Editing a minibinder against a universal stress protein

The target is a universal stress protein: MEGRQMYSSILVPIDLDEPSSWSKAVPAACALARCFAARLTLATVVEDSVATRQVQWSAIGYRKLVSTAKARLSSLGDDLIQDLPFETMVGTGSIGGGILTLAGQVEADLIVLSSHRPAMRDWLIGAHASRVVRHASQSVLVVRE

The starting minibinder is: DEEEEEEFRIDWEEARDFASIEGMYIVVRPDDPEDPEDEYTFRVVAIFRLEDGEARFLDDPAEMRAALAEFRRRRRRR

This is the structural model for those sequences.
């Protein structure tokens, strides 16, 4: 298989608690990564509002929340991606800001987004995702279950 | 020119309806990234099929136009 060099770094933001955020998005991203020999990064954002409500503790507790999210991402990636290398990253802050920061860190030129859950969680809410994509120069693949 | 540019514009509802076609995927970017009120208008960058886990792109604009025209034709008839 010969890949065109149209995309080199693909970011897939997912909600670890919502399978619809990855069930079609990750396979599509894998197909594109194979096609272009692109780097593949699975990502999630631990939103500040969620961290504040769930963590009544010190910076150590916050770090554990982030490390747990990274471990869950790695486990999910291992289950979903059998024949490709991938990286995992966990962002913090707002959903939009976190995604943009991670996209910059991995130099993503494609973001793969699921559109299945229009009003469930902050990062799956269309207004947040749409604002992120509008402020970024990246291409977006829209996937729906 | 203007007709070709209009053919590759797509709104959010069209992109979501296109994304629901089995085995077909659409890559878009915002048509006007500066306009905060135009949050649902995009430009089509690529269309591909996912066949047995592999991506097959429609390689030229003519193929992309045909796919979009057929999709829109079917959408209007419903």

All structures and binding outcomes here are computed, and none has been measured.

Would one expect a binder variant with Y25→L and Y40→D to bind less well than the starting design? Prediction: No, far better. The smaller L25 keeps tyrosine's contact with target A28 but gives up L141 and V143. Loop position 40, previously without a steady partner, now forms a salt bridge with target R134. Either edit could drive the gain, and both enter the template, the best design so far.

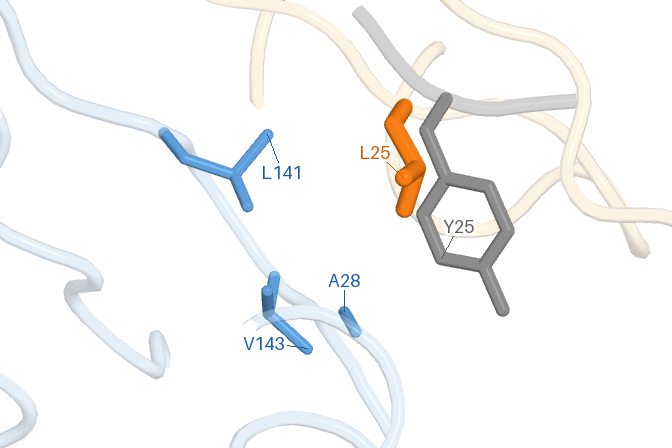
Y25→L beside target A28, L141 and V143, with the old side chain gray, the new one orange and target residues blue. The close-ups each come from a single predicted structure, whose polar contacts are dashed; some don't hold up in repeat predictions, and the text doesn't count them.

Is I26→F with G53→L favourable for binding? Prediction: Strongly unfavourable. In the template, I26 makes a backbone hydrogen bond with target V142, and G53 makes one with target R34. The variant cannot be placed reliably on the target. Added bulk may disturb either backbone, and neither edit is kept.

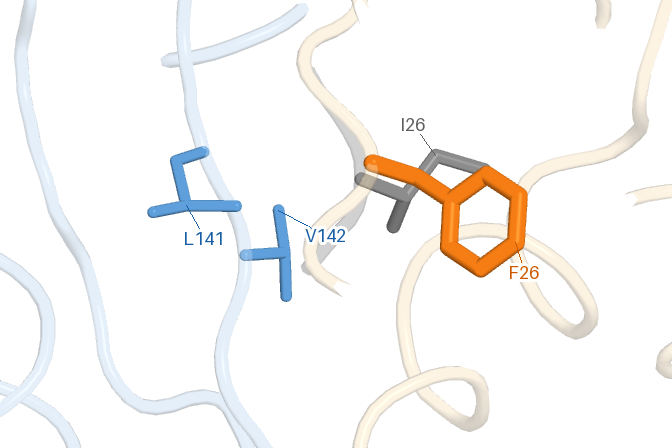
I26→F near target L141 and V142.

Are P36→G and F57→Y a help, a hindrance or neither? Prediction: Neither, really. Loop residue P36 only grazes target R134, so glycine has little contact to lose, although binder E39 also loses its hydrogen bond to that arginine. Tyrosine rests against target M6 as phenylalanine does. The template stands.

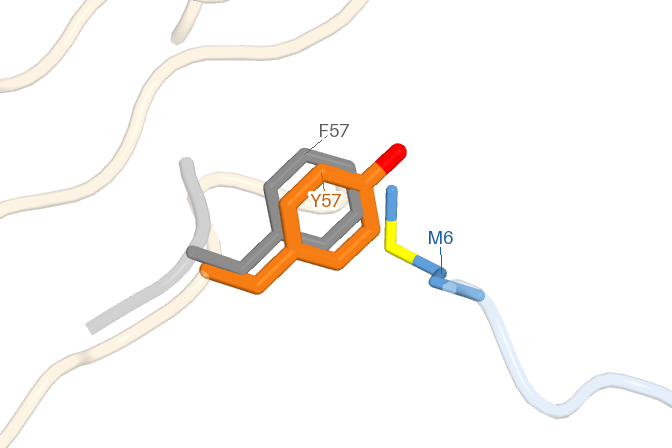
F57→Y beside target M6.

Should we expect F48→M with F57→Y to weaken binding? Prediction: Yes, greatly. The template's F48 sits against target Y7, L32 and F36, and the variant has no dependable docked structure. Since F57→Y is tolerated in the previous variant, the likelier cause is removing the ring at 48 from this aromatic, oily patch. Both edits are dropped.

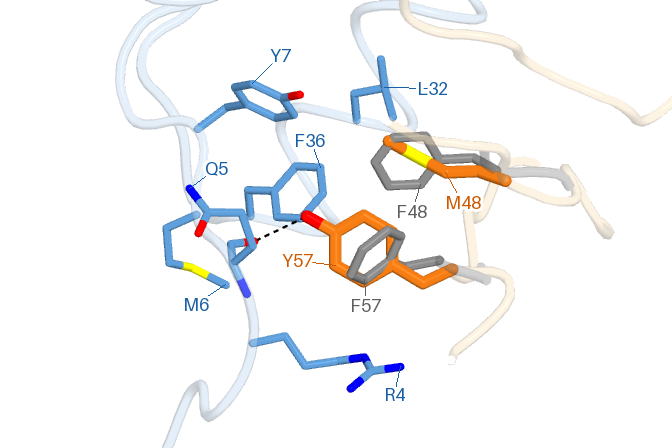
F48→M and F57→Y with target M6, Y7, L32 and F36.

Does E39→P with P61→K favour or disfavour binding? Prediction: It looks neutral. Proline at 39 replaces a backbone hydrogen bond to target R134 with a glancing touch, suggesting that bond is dispensable. Position 61 has no steady target contact either way. The template is unchanged.

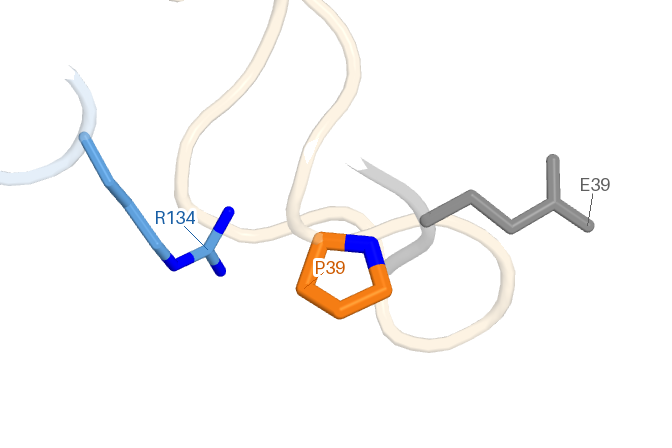
E39→P beside target R134.

What is the verdict on R16→L with F57→A? Prediction: Neither help nor hindrance. Leucine loses arginine's hydrogen bond to target S115, but lies against S115 and R144 and removes a positive charge near the latter. These effects may cancel. Alanine at 57 lets go of target M6 with no evident cost. Neither edit is adopted.

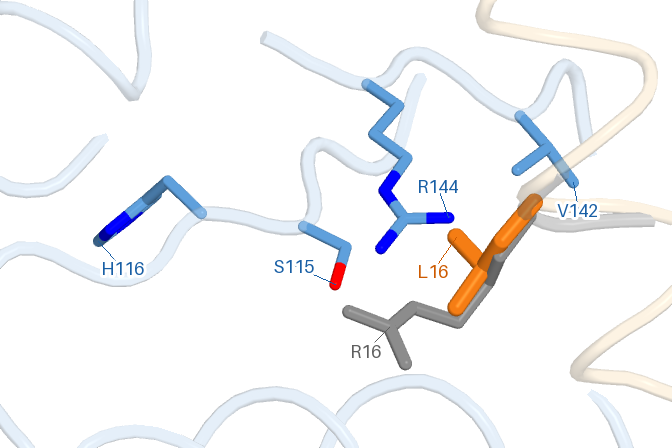
R16→L among target S115, H116, V142 and R144.

Would W12→Y with F42→S be expected to bind less well than the template? Prediction: Yes, far less well. The template's W12 spans target A129, S130, V133 and V142, while its F42 also covers V133. The variant finds no convincing placement and is discarded. Smaller, more polar side chains probably cover this surface poorly, though the two effects cannot be separated.

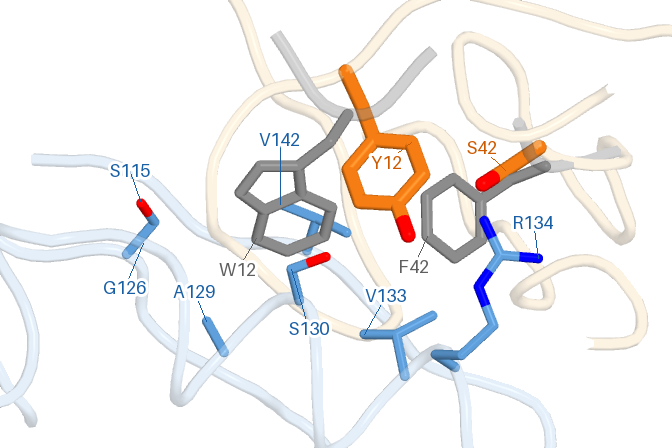
W12→Y and F42→S, laid onto the template's pose, near target A129, S130, V133 and V142.

Is D17→S with F42→M favourable or unfavourable? Prediction: Unfavourable. Serine loses the salt bridge from binder position 17 to target R144. Methionine still meets target V133, but binder E39 loses its hydrogen bond to R134. The lost charge pair or the more flexible side chain could be responsible, and the template stays.

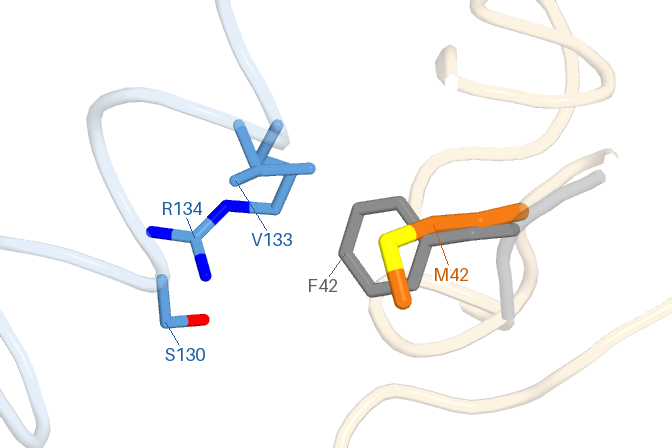
F42→M near target S130, V133 and R134.

Do A15→L and S20→G help or hinder? Prediction: They help. On the binder's second helix, leucine settles against target V142, which alanine hardly reaches. Glycine gives up most of serine's contact with target R144, while binder R16 and A19 gain backbone hydrogen bonds to it. Fuller hydrophobic packing and a reseated helix may both contribute. This variant becomes the template.

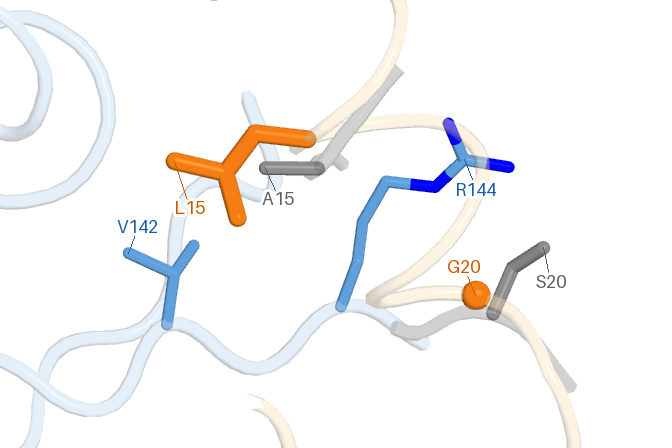
A15→L and S20→G beside target V142 and R144.

Would one anticipate weaker binding from L15→T with V28→M? Prediction: Yes, much weaker. The short, polar threonine only brushes target V142. M28 keeps the backbone hydrogen bond with target V140 and reaches V142, but binder A19 loses its hold on V142, V143 and R144. The helix seems to sit less snugly, and the edits are left behind.

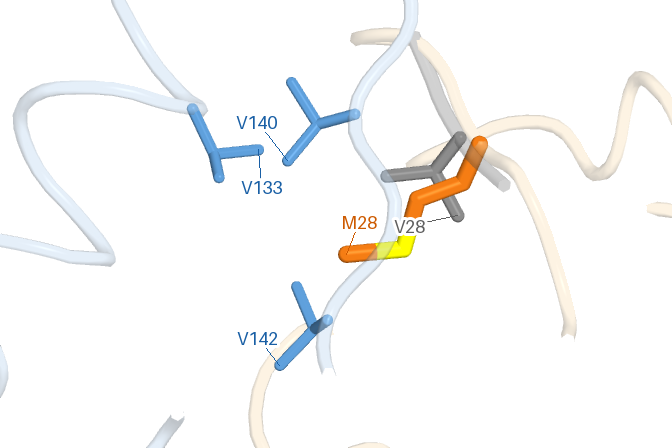
V28→M near target V133, V140 and V142.

Is V27→I with G53→N good or bad for binding? Prediction: Neither; it appears neutral. Isoleucine adds target Y7 and L110 to valine's contacts with S139 and L141, and asparagine preserves the backbone hydrogen bond to target R34. The extra contacts bring no clear gain, so the template holds.

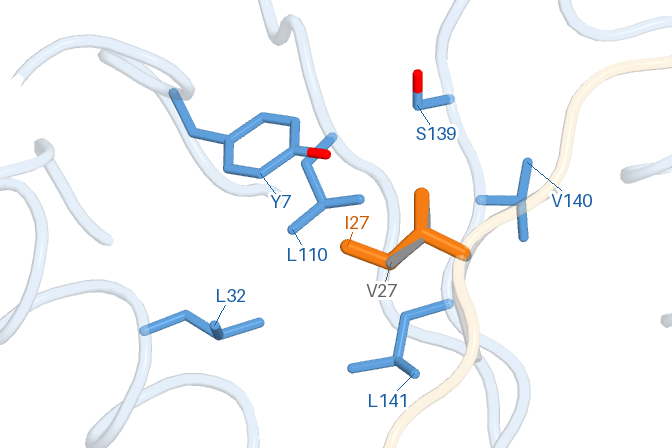
V27→I among target Y7, L110, S139 and L141.

Is L15→F with F57→E a help or a hindrance? Prediction: A large hindrance. F15 still meets target V142, but glutamate at 57 scarcely reaches target M6. Binder A19, R29 and F42 lose contacts with target V143, S137 and R134, respectively. The ring may crowd the helix, or the charge may suit M6 poorly. Neither edit stays.

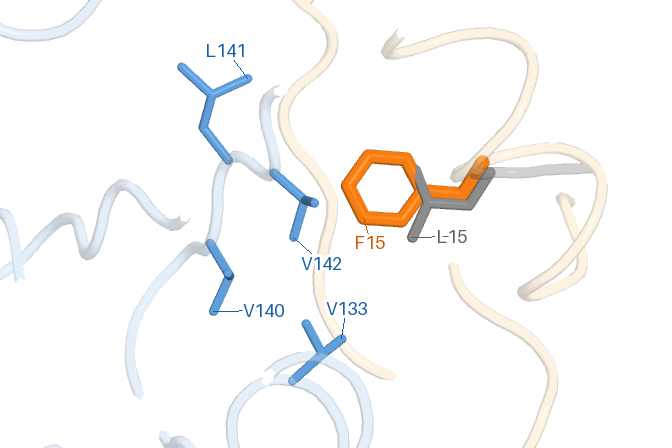
L15→F near target V133, V140, L141 and V142.

Should L25→V with F42→Y bind less well than the template? Prediction: Yes, by a wide margin. Leucine at 25 touches target A28, L32 and L141, whereas the shorter valine retains only L141. Tyrosine keeps the contacts with target V133 and R134 but brings a hydroxyl that may be costly to bury. Either could explain the drop, and the template remains.

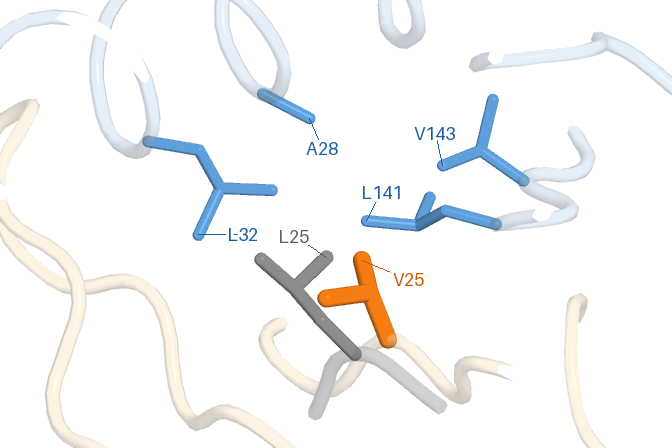
L25→V beside target A28, L32, L141 and V143.

Is L15→F with R29→Q favourable or not? Prediction: Very unfavourable. F15 reaches target I125 and V133 as well as V142, while glutamine trades a hydrogen bond with the target's S137 backbone for one with S139. Binder A19 again loses target V143, and binder V27 loses L141. This second setback involving F15 suggests the ring is too bulky, and the pair is dropped.

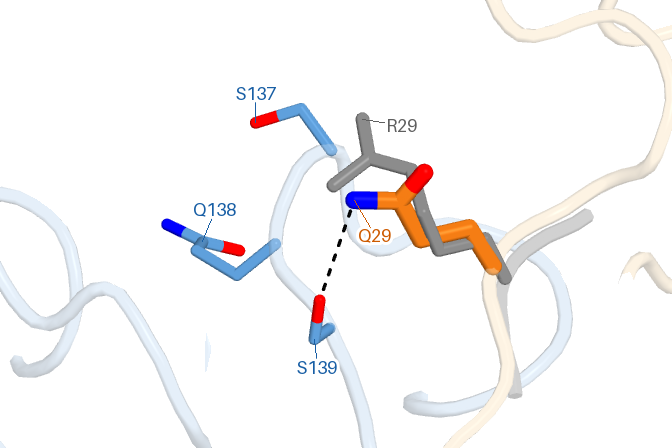
R29→Q beside target S137, Q138 and S139.

What is the verdict on F42→I with F57→M? Prediction: No real difference. Isoleucine keeps target V133 while losing R134, and methionine keeps target M6. Neither position appears to require an aromatic ring. The template carries on.

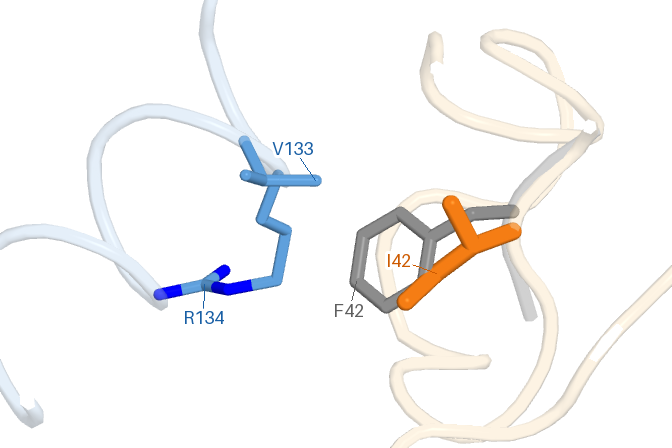
F42→I beside target V133 and R134.

Would one expect D17→V with F42→Y to reduce binding? Prediction: Yes, sharply. In this template, D17 only skims target R144, while F42 lies against V133 and R134. The variant has no trustworthy bound model, so contacts cannot explain the result. Valine is a poor helix former, and Y42 again accompanies a large loss, making both suspect. Neither is kept.

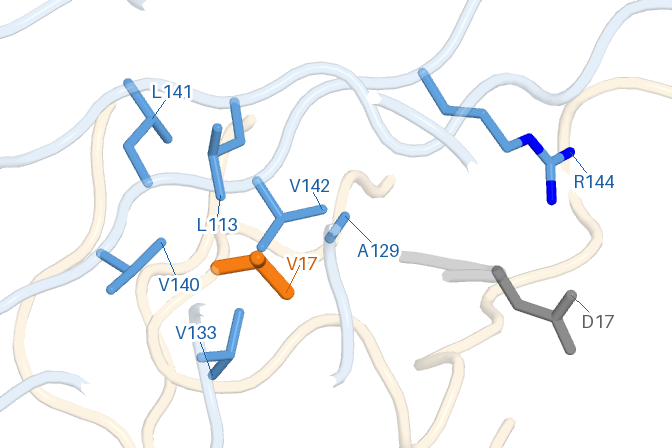
D17→V, laid onto the template's pose, with target V133, V142 and R144.

Does P30→S with P61→K favour or disfavour binding? Prediction: It favours binding. Serine keeps proline's contact with target R134 and adds a hydrogen bond to its backbone, which proline cannot donate. Binder P33 also settles onto target H135, A136 and S137. Position 61 still has no steady partner, and P61→K appears earlier in a neutral variant, so serine is the likelier contributor. Both edits are kept.

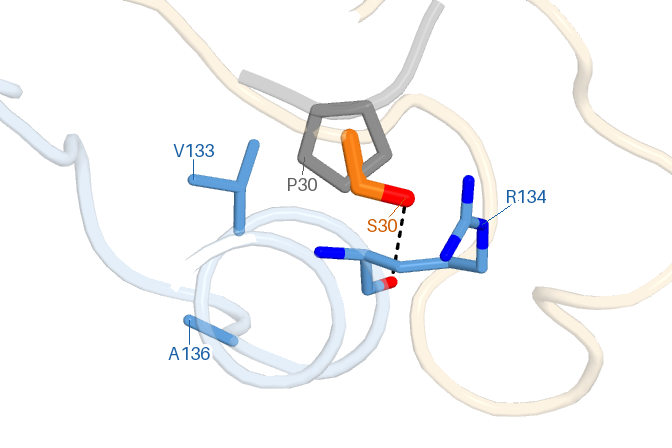
P30→S near target V133, R134 and A136.

That variant is the best overall and is predicted to bind far better than the start. It carries A15→L, S20→G, Y25→L, P30→S, Y40→D and P61→K: DEEEEEEFRIDWEELRDFAGIEGMLIVVRSDDPEDPEDEDTFRVVAIFRLEDGEARFLDDKAEMRAALAEFRRRRRRR

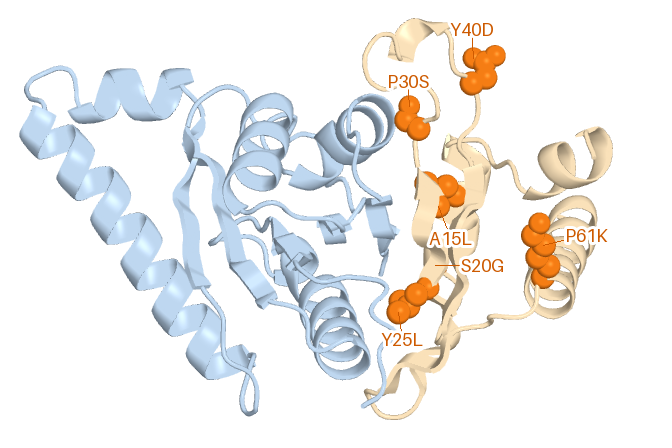
The final complex, with the target pale blue, the binder pale orange and side chains that differ from the start as orange spheres.

The predictions favour a binder that pairs a strand with the target's, through the backbones of binder V28 and target V140, and surrounds it with well-fitted hydrophobic side chains. That means tryptophan at 12 over target V133 and V142, leucine at 15 against V142, leucine at 25 against A28 and L141, and phenylalanine at 48 against Y7, L32 and F36. Phenylalanine or isoleucine suits binder position 42, while 57 is fairly forgiving.

Among polar contacts, they favour binder R29 and S30 bonding to the target backbone at S137 and R134. Binder D40 and G20 each arrive in an improved pair, although the D40 salt bridge is not among the final contacts. Because edits come in pairs, the cautions are inferences: avoid threonine or phenylalanine at 15, serine or tyrosine at 42, added bulk at 26 and 53 together, and shrinking W12, L25 or F48.